# Side chains at the interface of a minibinder and RsfS

The target was the ribosomal silencing factor RsfS from Chloroflexota, or possibly one domain of it: MEESLNANELAHTIVDLIVGKKAANVVLLDMREVTLLADYYVLCDGASKRQIDAVADELLEKLKKAGSQRAIVEGNAESGWMLVDFGSVIVHIFSPEKRAYYQLEELWKDAPIVVKIM

The starting design was a minibinder of 94 residues: MTEAEIANEIVVFVILPELFAQLSALQKELVANAAANGGKAPRAAVESIYDRLLRVRDGFEAVEGYADPKHVALRFLKRQINAFEDLLREKLAQ

Computed backbone of the complex, before any changes:
Amino acid sequence: MEESLNANELAHTIVDLIVGKKAANVVLLDMREVTLLADYYVLCDGASKRQIDAVADELLEKLKKAGSQRAIVEGNAESGWMLVDFGSVIVHIFSPEKRAYYQLEELWKDAPIVVKIM
Amino acid sequence: MTEAEIANEIVVFVILPELFAQLSALQKELVANAAANGGKAPRAAVESIYDRLLRVRDGFEAVEGYADPKHVALRFLKRQINAFEDLLREKLAQ
């Protein structure tokens, strides 16, 4: 819909959309020196199944023209972990319980934090 | 709780986190080797990382059938393993 976005622009647009849907604990990680498989990860909490779905739906709706290809979606809100993979940017949407349990941020603790919003 | 449910719990909550950690360590090792060597990891380092990635993949494949095939942790780890393997094979083909 708008102009093409590079990975950094896409990541920051994703953060803005997530904040607009009122997700909590939003973190943008610069993964470029941690892995060669993506440029950025975005992590956030949805307080409810409905909010997790709403965040994923907003990303898919608003960004269908932004990436180089169609996003890959894994998981579901019922499980408490949903993943939306835009290629260069991977978005992890968690219930607070699953985020605490998996502690995936610990695996990526060496990645610079670009954005952190409570 | 059924035996199938117990196996899924063990895979999802015990085994997959360990495989994630092993994969992450290999990815970090590749990046570190490239940084230490002018931007390009030495072939011997890539070969060593590749061999160890295959062991991670073997470990994943050994347990894959005991977990819910739609679980995000399983599907994400599988894609990450496959993508990293493809990357390493490309580097070794050069």

The site spanned a sheet, a loop and a helical region of the target. Binder helix 3 lay across the sheet, which offered hydrophobic W81, L83 and I90 beside acidic E74 and D85. Binder helix 1 ran from target Y101, Y102 and L107 to the target loop spanning E33 to L37.

Structures and outcomes alike were computed, not measured, with each effect judged by comparing how predicted interfaces scored. Every variant was made from the best design so far and compared with it.

## Helix 3 and the target's sheet

The first variant, R75P/A83I, scored far below the starting design. On binder helix 3, R75 had formed a salt bridge with target E74, and A83 had rested against target L37. The variant could not be placed reliably on the target. Proline removes the charge and tends to break a helix, a plausible cause, although crowding by isoleucine could also have contributed.

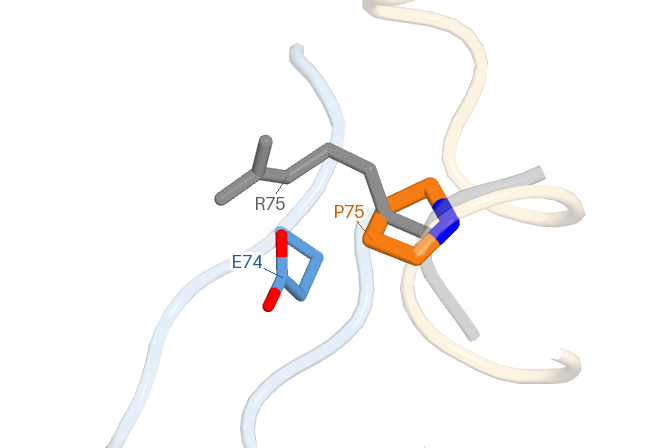
R75P is shown near target E74, with the old side chain in gray, the new one in orange and the target in blue. Each close-up shows one of several predicted models, with close polar atoms joined by dashes; the description keeps to bonds found in a majority of the models.

F76S/F84S brought a predicted loss. Binder F76 had lain against target L83, I90 and H92, whereas F84, further along helix 3, only grazed target L37. No dependable binding arrangement emerged. A small, polar serine cannot cover a hydrophobic patch as a phenyl ring does, so position 76 was the likelier source of the loss, though it was not tested alone.

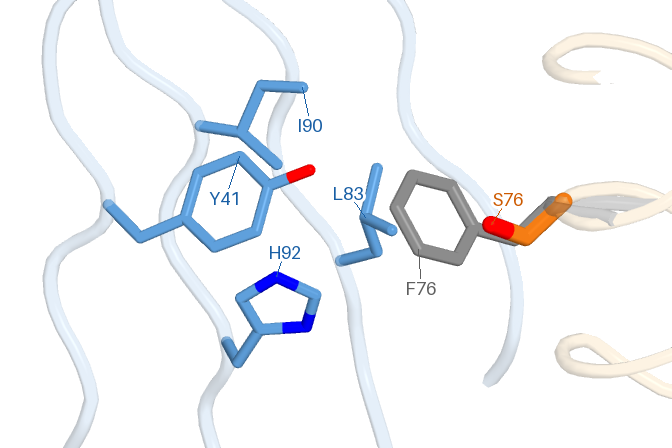
F76S is shown with target Y41, L83, I90 and H92, with the variant laid onto the earlier design's pose.

With A73L, the modelled interface improved greatly. Both alanine and leucine at this helix 3 position touched target W81, but the longer leucine probably covered the indole ring more fully. Helix 1 contacts also shifted: binder V12 and F13 gained backbone hydrogen bonds to target Y102 and Y101, respectively, and F13 reached target K98, while binder K28 stopped packing against target V34. A73L was carried forward.

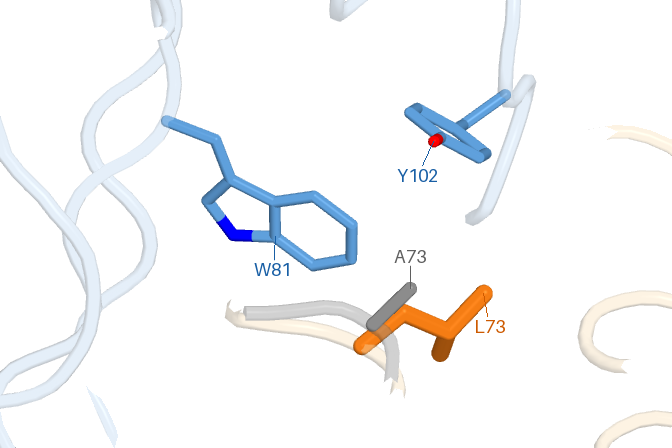
A73L is shown beside target W81 and Y102.

Q27N/L73E produced a large predicted loss against the best design so far. Q27, on binder helix 1, had packed against target T35 and hydrogen-bonded to it, while binder L73 had leaned on target W81. The variant's placement was too uncertain to read new contacts. Asparagine may have been too short, and glutamate put a charge against an aromatic surface in an already acidic region; either could have been responsible.

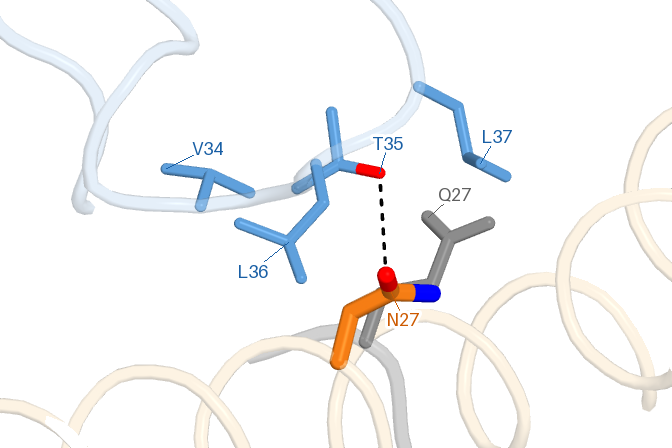
Q27N is shown with target V34, T35, L36 and L37.

## Helix 1 along the target's loops and helices

S24L left the modelled interface about level with the best design so far. Binder S24 had only brushed target V34, L107 and W108, and leucine settled against L107. Packing appeared elsewhere on target L37 and Y102, but the backbone hydrogen bonds of binder V12 and F13 disappeared. These shifts may have offset one another, and serine was retained.

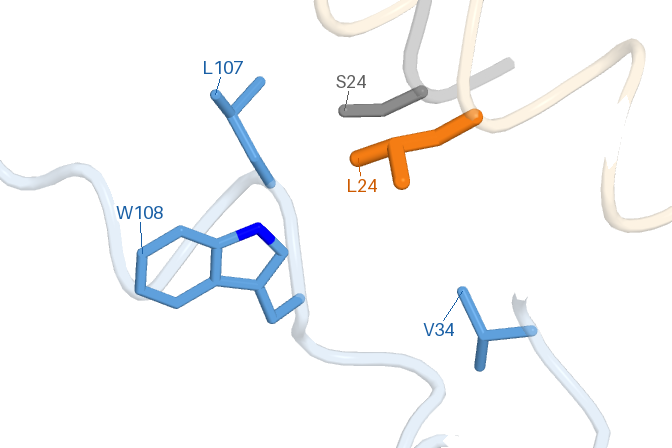
S24L is shown near target V34, L107 and W108.

The modelled interface deteriorated sharply with V31H. Binder V31 had nestled against E33, T35 and L36 of the target loop, whereas histidine kept only E33. Further away, binder R79 lost its contact with target I72, among other shifts. The loop appeared to suit a compact, branched hydrophobic side chain better than a wider, polar ring.

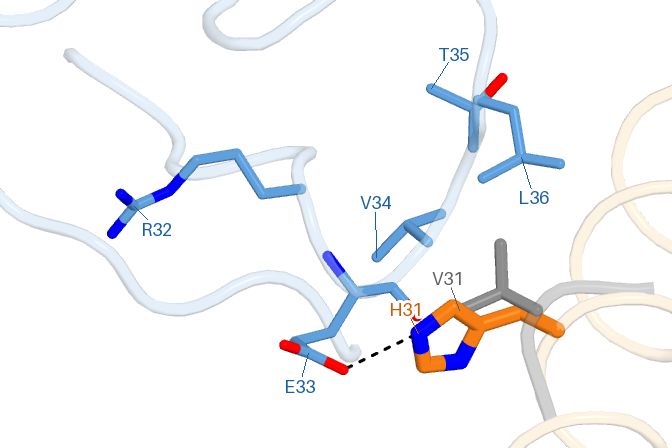
V31H is shown with target R32, E33, V34, T35 and L36.

K28R/L73F scored far below the best design so far. Binder K28 had made a salt bridge with target D110 and a backbone-to-backbone hydrogen bond with target V34. Arginine, despite its equal charge, made neither and simply lay against V34. On helix 3, F73 kept target W81 and also reached target L104. The lost polar contacts or the bulk of the ring could explain the result, and the pair could not separate them.

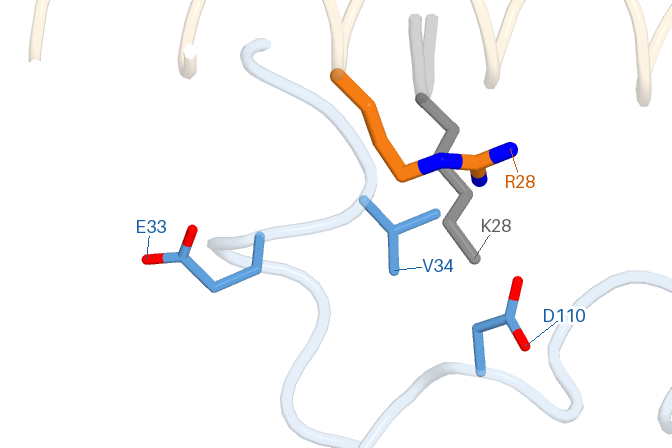
K28R is shown beside target E33, V34 and D110.

A34Q/A35K gave a predicted gain. Neither alanine, late in binder helix 1, had made steady contact with the target. Now binder Q34 packed against target L36, and binder K35 formed a salt bridge with target E33. The longer side chains seemed to extend the interface along the loop without disturbing the rest. Their separate shares were unknown, and both were carried forward with A73L.

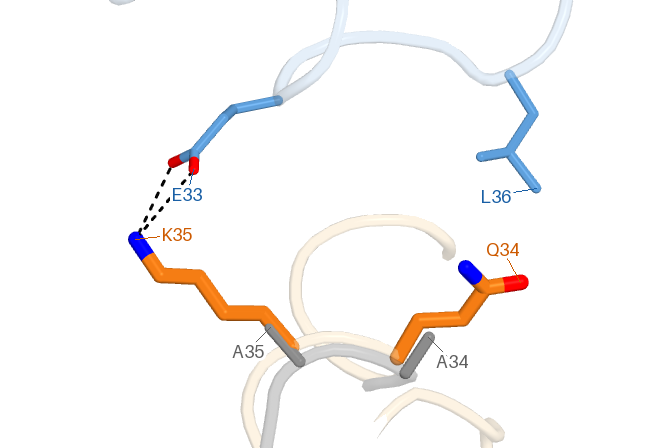
A34Q and A35K are shown with target E33 and L36.

## The length of helix 3 and its partner helix

V72P caused a large predicted loss. At the start of helix 3, binder V72 had touched target E74, G75, W81 and L83. Proline kept all but L83, and the backbone hydrogen bonds to target Y101 and Y102 also vanished. Proline is often tolerated where a helix begins, but here its ring may have reached the sheet less well or altered the way the binder sat.

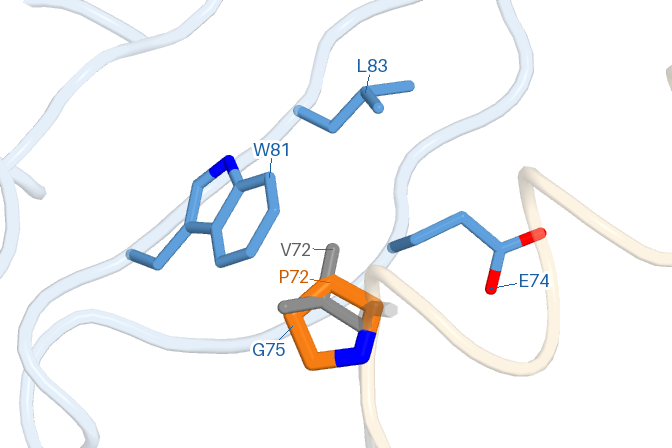
V72P is shown against target E74, G75, W81 and L83.

With A21I/L87F, the modelled interface deteriorated greatly. On binder helix 1, isoleucine turned a glancing contact with target L107 into packing. On helix 3, phenylalanine met target L36, as leucine had. These local contacts did not explain the loss. The added bulk may have shifted the binder, since its V12 and F13 lost contacts with target K98, Y101 and Y102.

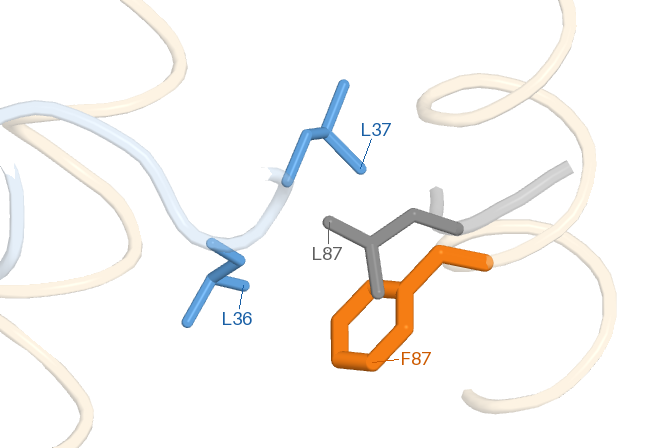
L87F is shown next to target L36 and L37.

F76M/R79A fell far below the best design so far. In the middle of helix 3, binder F76 had covered target L83 and I90, while binder R79 had touched target I72 and formed salt bridges with target E74 and D85. The prediction gave no trustworthy placement for the variant. Methionine lacks the flat, rigid ring and alanine cannot pair with acids, so both the hydrophobic and the charged fit to the sheet probably suffered.

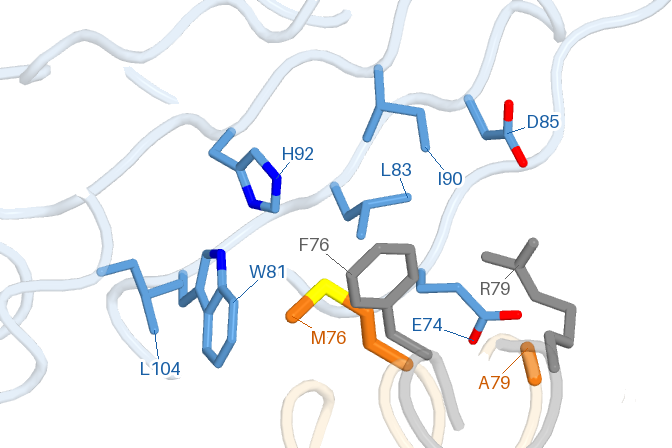
F76M and R79A are shown with target residues including E74, L83, D85 and I90.

A predicted loss followed F13V/Q27I, both on helix 1. Binder F13 had contacted target K98, Y101 and Y102, whereas valine touched only Y101 and lacked the backbone hydrogen bond. Binder I27 packed against target T35 and L37 but could not replace glutamine's hydrogen bond to T35. Binder F20 also lost contact with target L104. The missing polar group at position 27 was one possible cause, but neither substitution was isolated.

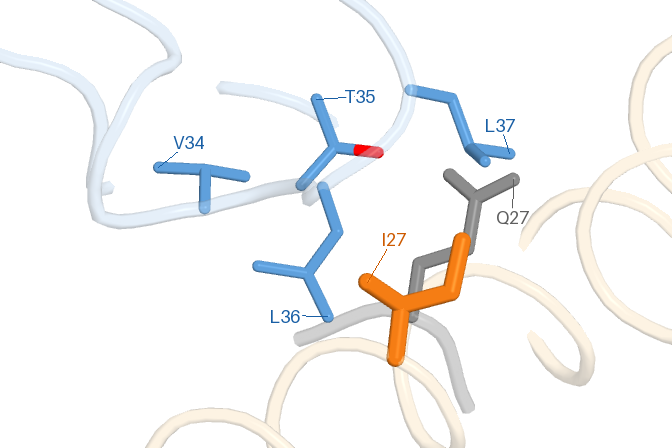
Q27I is shown beside target V34, T35, L36 and L37.

R75A/F84I scored below the best design so far. Binder A75 still touched target E74 but had no charge for a salt bridge. Binder I84 and Q80 gained packing against target L37, and binder F76 gained a backbone hydrogen bond to target E74. The added contacts apparently did not make up for the lost charge pair, although the change at position 84 may have had its own cost.

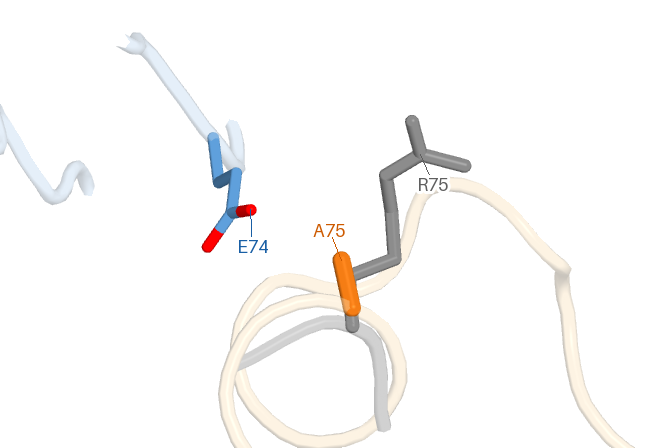
R75A is shown with target E74.

## Helix 1 beside target T35 and the tyrosines

Q27R on its own led to a large predicted loss. Binder Q27 had rested on target T35 and hydrogen-bonded to it, and with arginine the binder no longer took up a reliable position. A long side chain ending in a broad, charged group was probably hard to accommodate against this mostly hydrophobic stretch of loop.

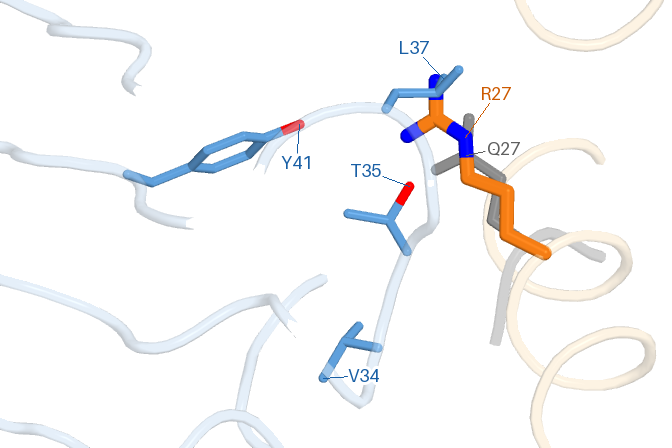
Q27R is shown near target V34, T35, L37 and Y41.

The modelled interface improved with F13G/S24T. Glycine gave up binder F13's packing on target K98, Y101 and Y102, keeping only a faint contact with Y101. Binder T24 skimmed target L107 and W108, as serine had, along with target V34. These contacts did not explain the gain.

Elsewhere, binder H71, L73 and R79 gained packing against target W81, Y102 and E74, respectively, while some contacts, including binder V12's hydrogen bond to target Y102, were lost. The binder may have settled differently, but neither substitution could be credited alone. Both were carried forward.

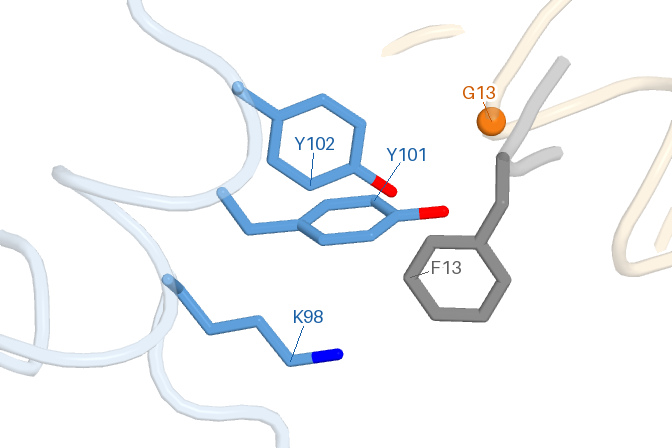
F13G is shown with target K98, Y101 and Y102.

Q27K scored below the best design so far. Lysine lay against target T35 just as glutamine had, and binder F76 and F84 gained contacts with target H92 and L37, so the contacts offered no clear cause. Glutamine had shown no hydrogen bond to T35 in this background. Together with Q27R, the result suggested that a long, positively charged side chain suited this spot poorly.

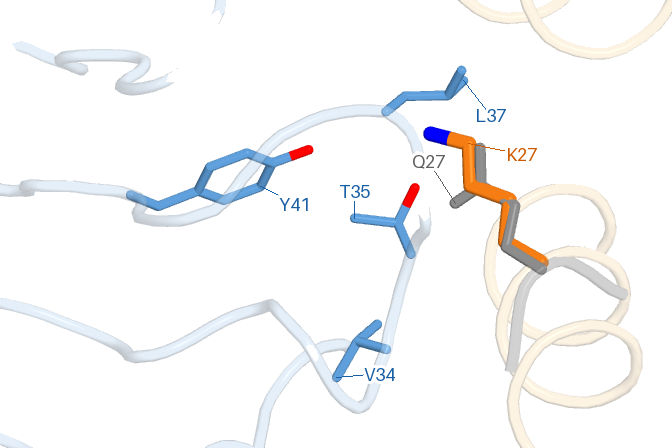
Q27K is shown beside target V34, T35, L37 and Y41.

## The whole interface

The best design overall carried F13G/S24T/A34Q/A35K/A73L. It scored far above the starting design, and its interface was predicted with confidence.

Its sequence was: MTEAEIANEIVVGVILPELFAQLTALQKELVANQKANGGKAPRAAVESIYDRLLRVRDGFEAVEGYADPKHVLLRFLKRQINAFEDLLREKLAQ

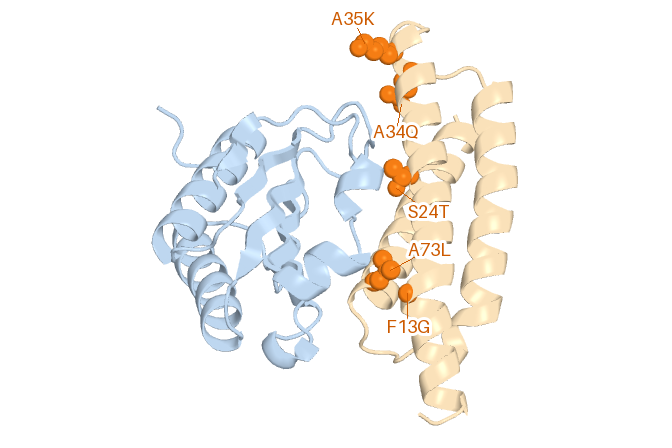
The whole final complex is shown with the target in pale blue, the binder in pale orange and the side chains that differ from the start as orange spheres.

Against the target's sheet, the predictions favored a hydrophobic helix face edged with positive charge. The clearest case was leucine at binder position 73, on target W81. Beside it, binder V72 and F76 covered target L83 and its neighbors, R75 paired with target E74, and R79 with target E74 and D85. Support for positions 75, 76 and 79 came only from paired substitutions.

Along the target's loop, the predictions favored a neutral glutamine at binder position 27 and a compact valine at 31. Paired substitutions also pointed to lysines at 28 and 35, facing target D110 and E33, and glutamine at 34, on target L36. Binder L30, A83 and L87 supplied aliphatic packing on target L36 and L37. In the target's helical region, binder F20, which was never varied, covered target L104, L107 and W108, while an aromatic ring at binder position 13 was dispensable, at least alongside S24T.

The predictions disfavored proline in helix 3, positive charge at binder position 27 and histidine at 31, along with variants that removed salt bridges or put polar side chains on the hydrophobic part of the sheet. Extra bulk was no dependable route to a predicted gain: the favored side chains matched the shape and charge of the surface they faced.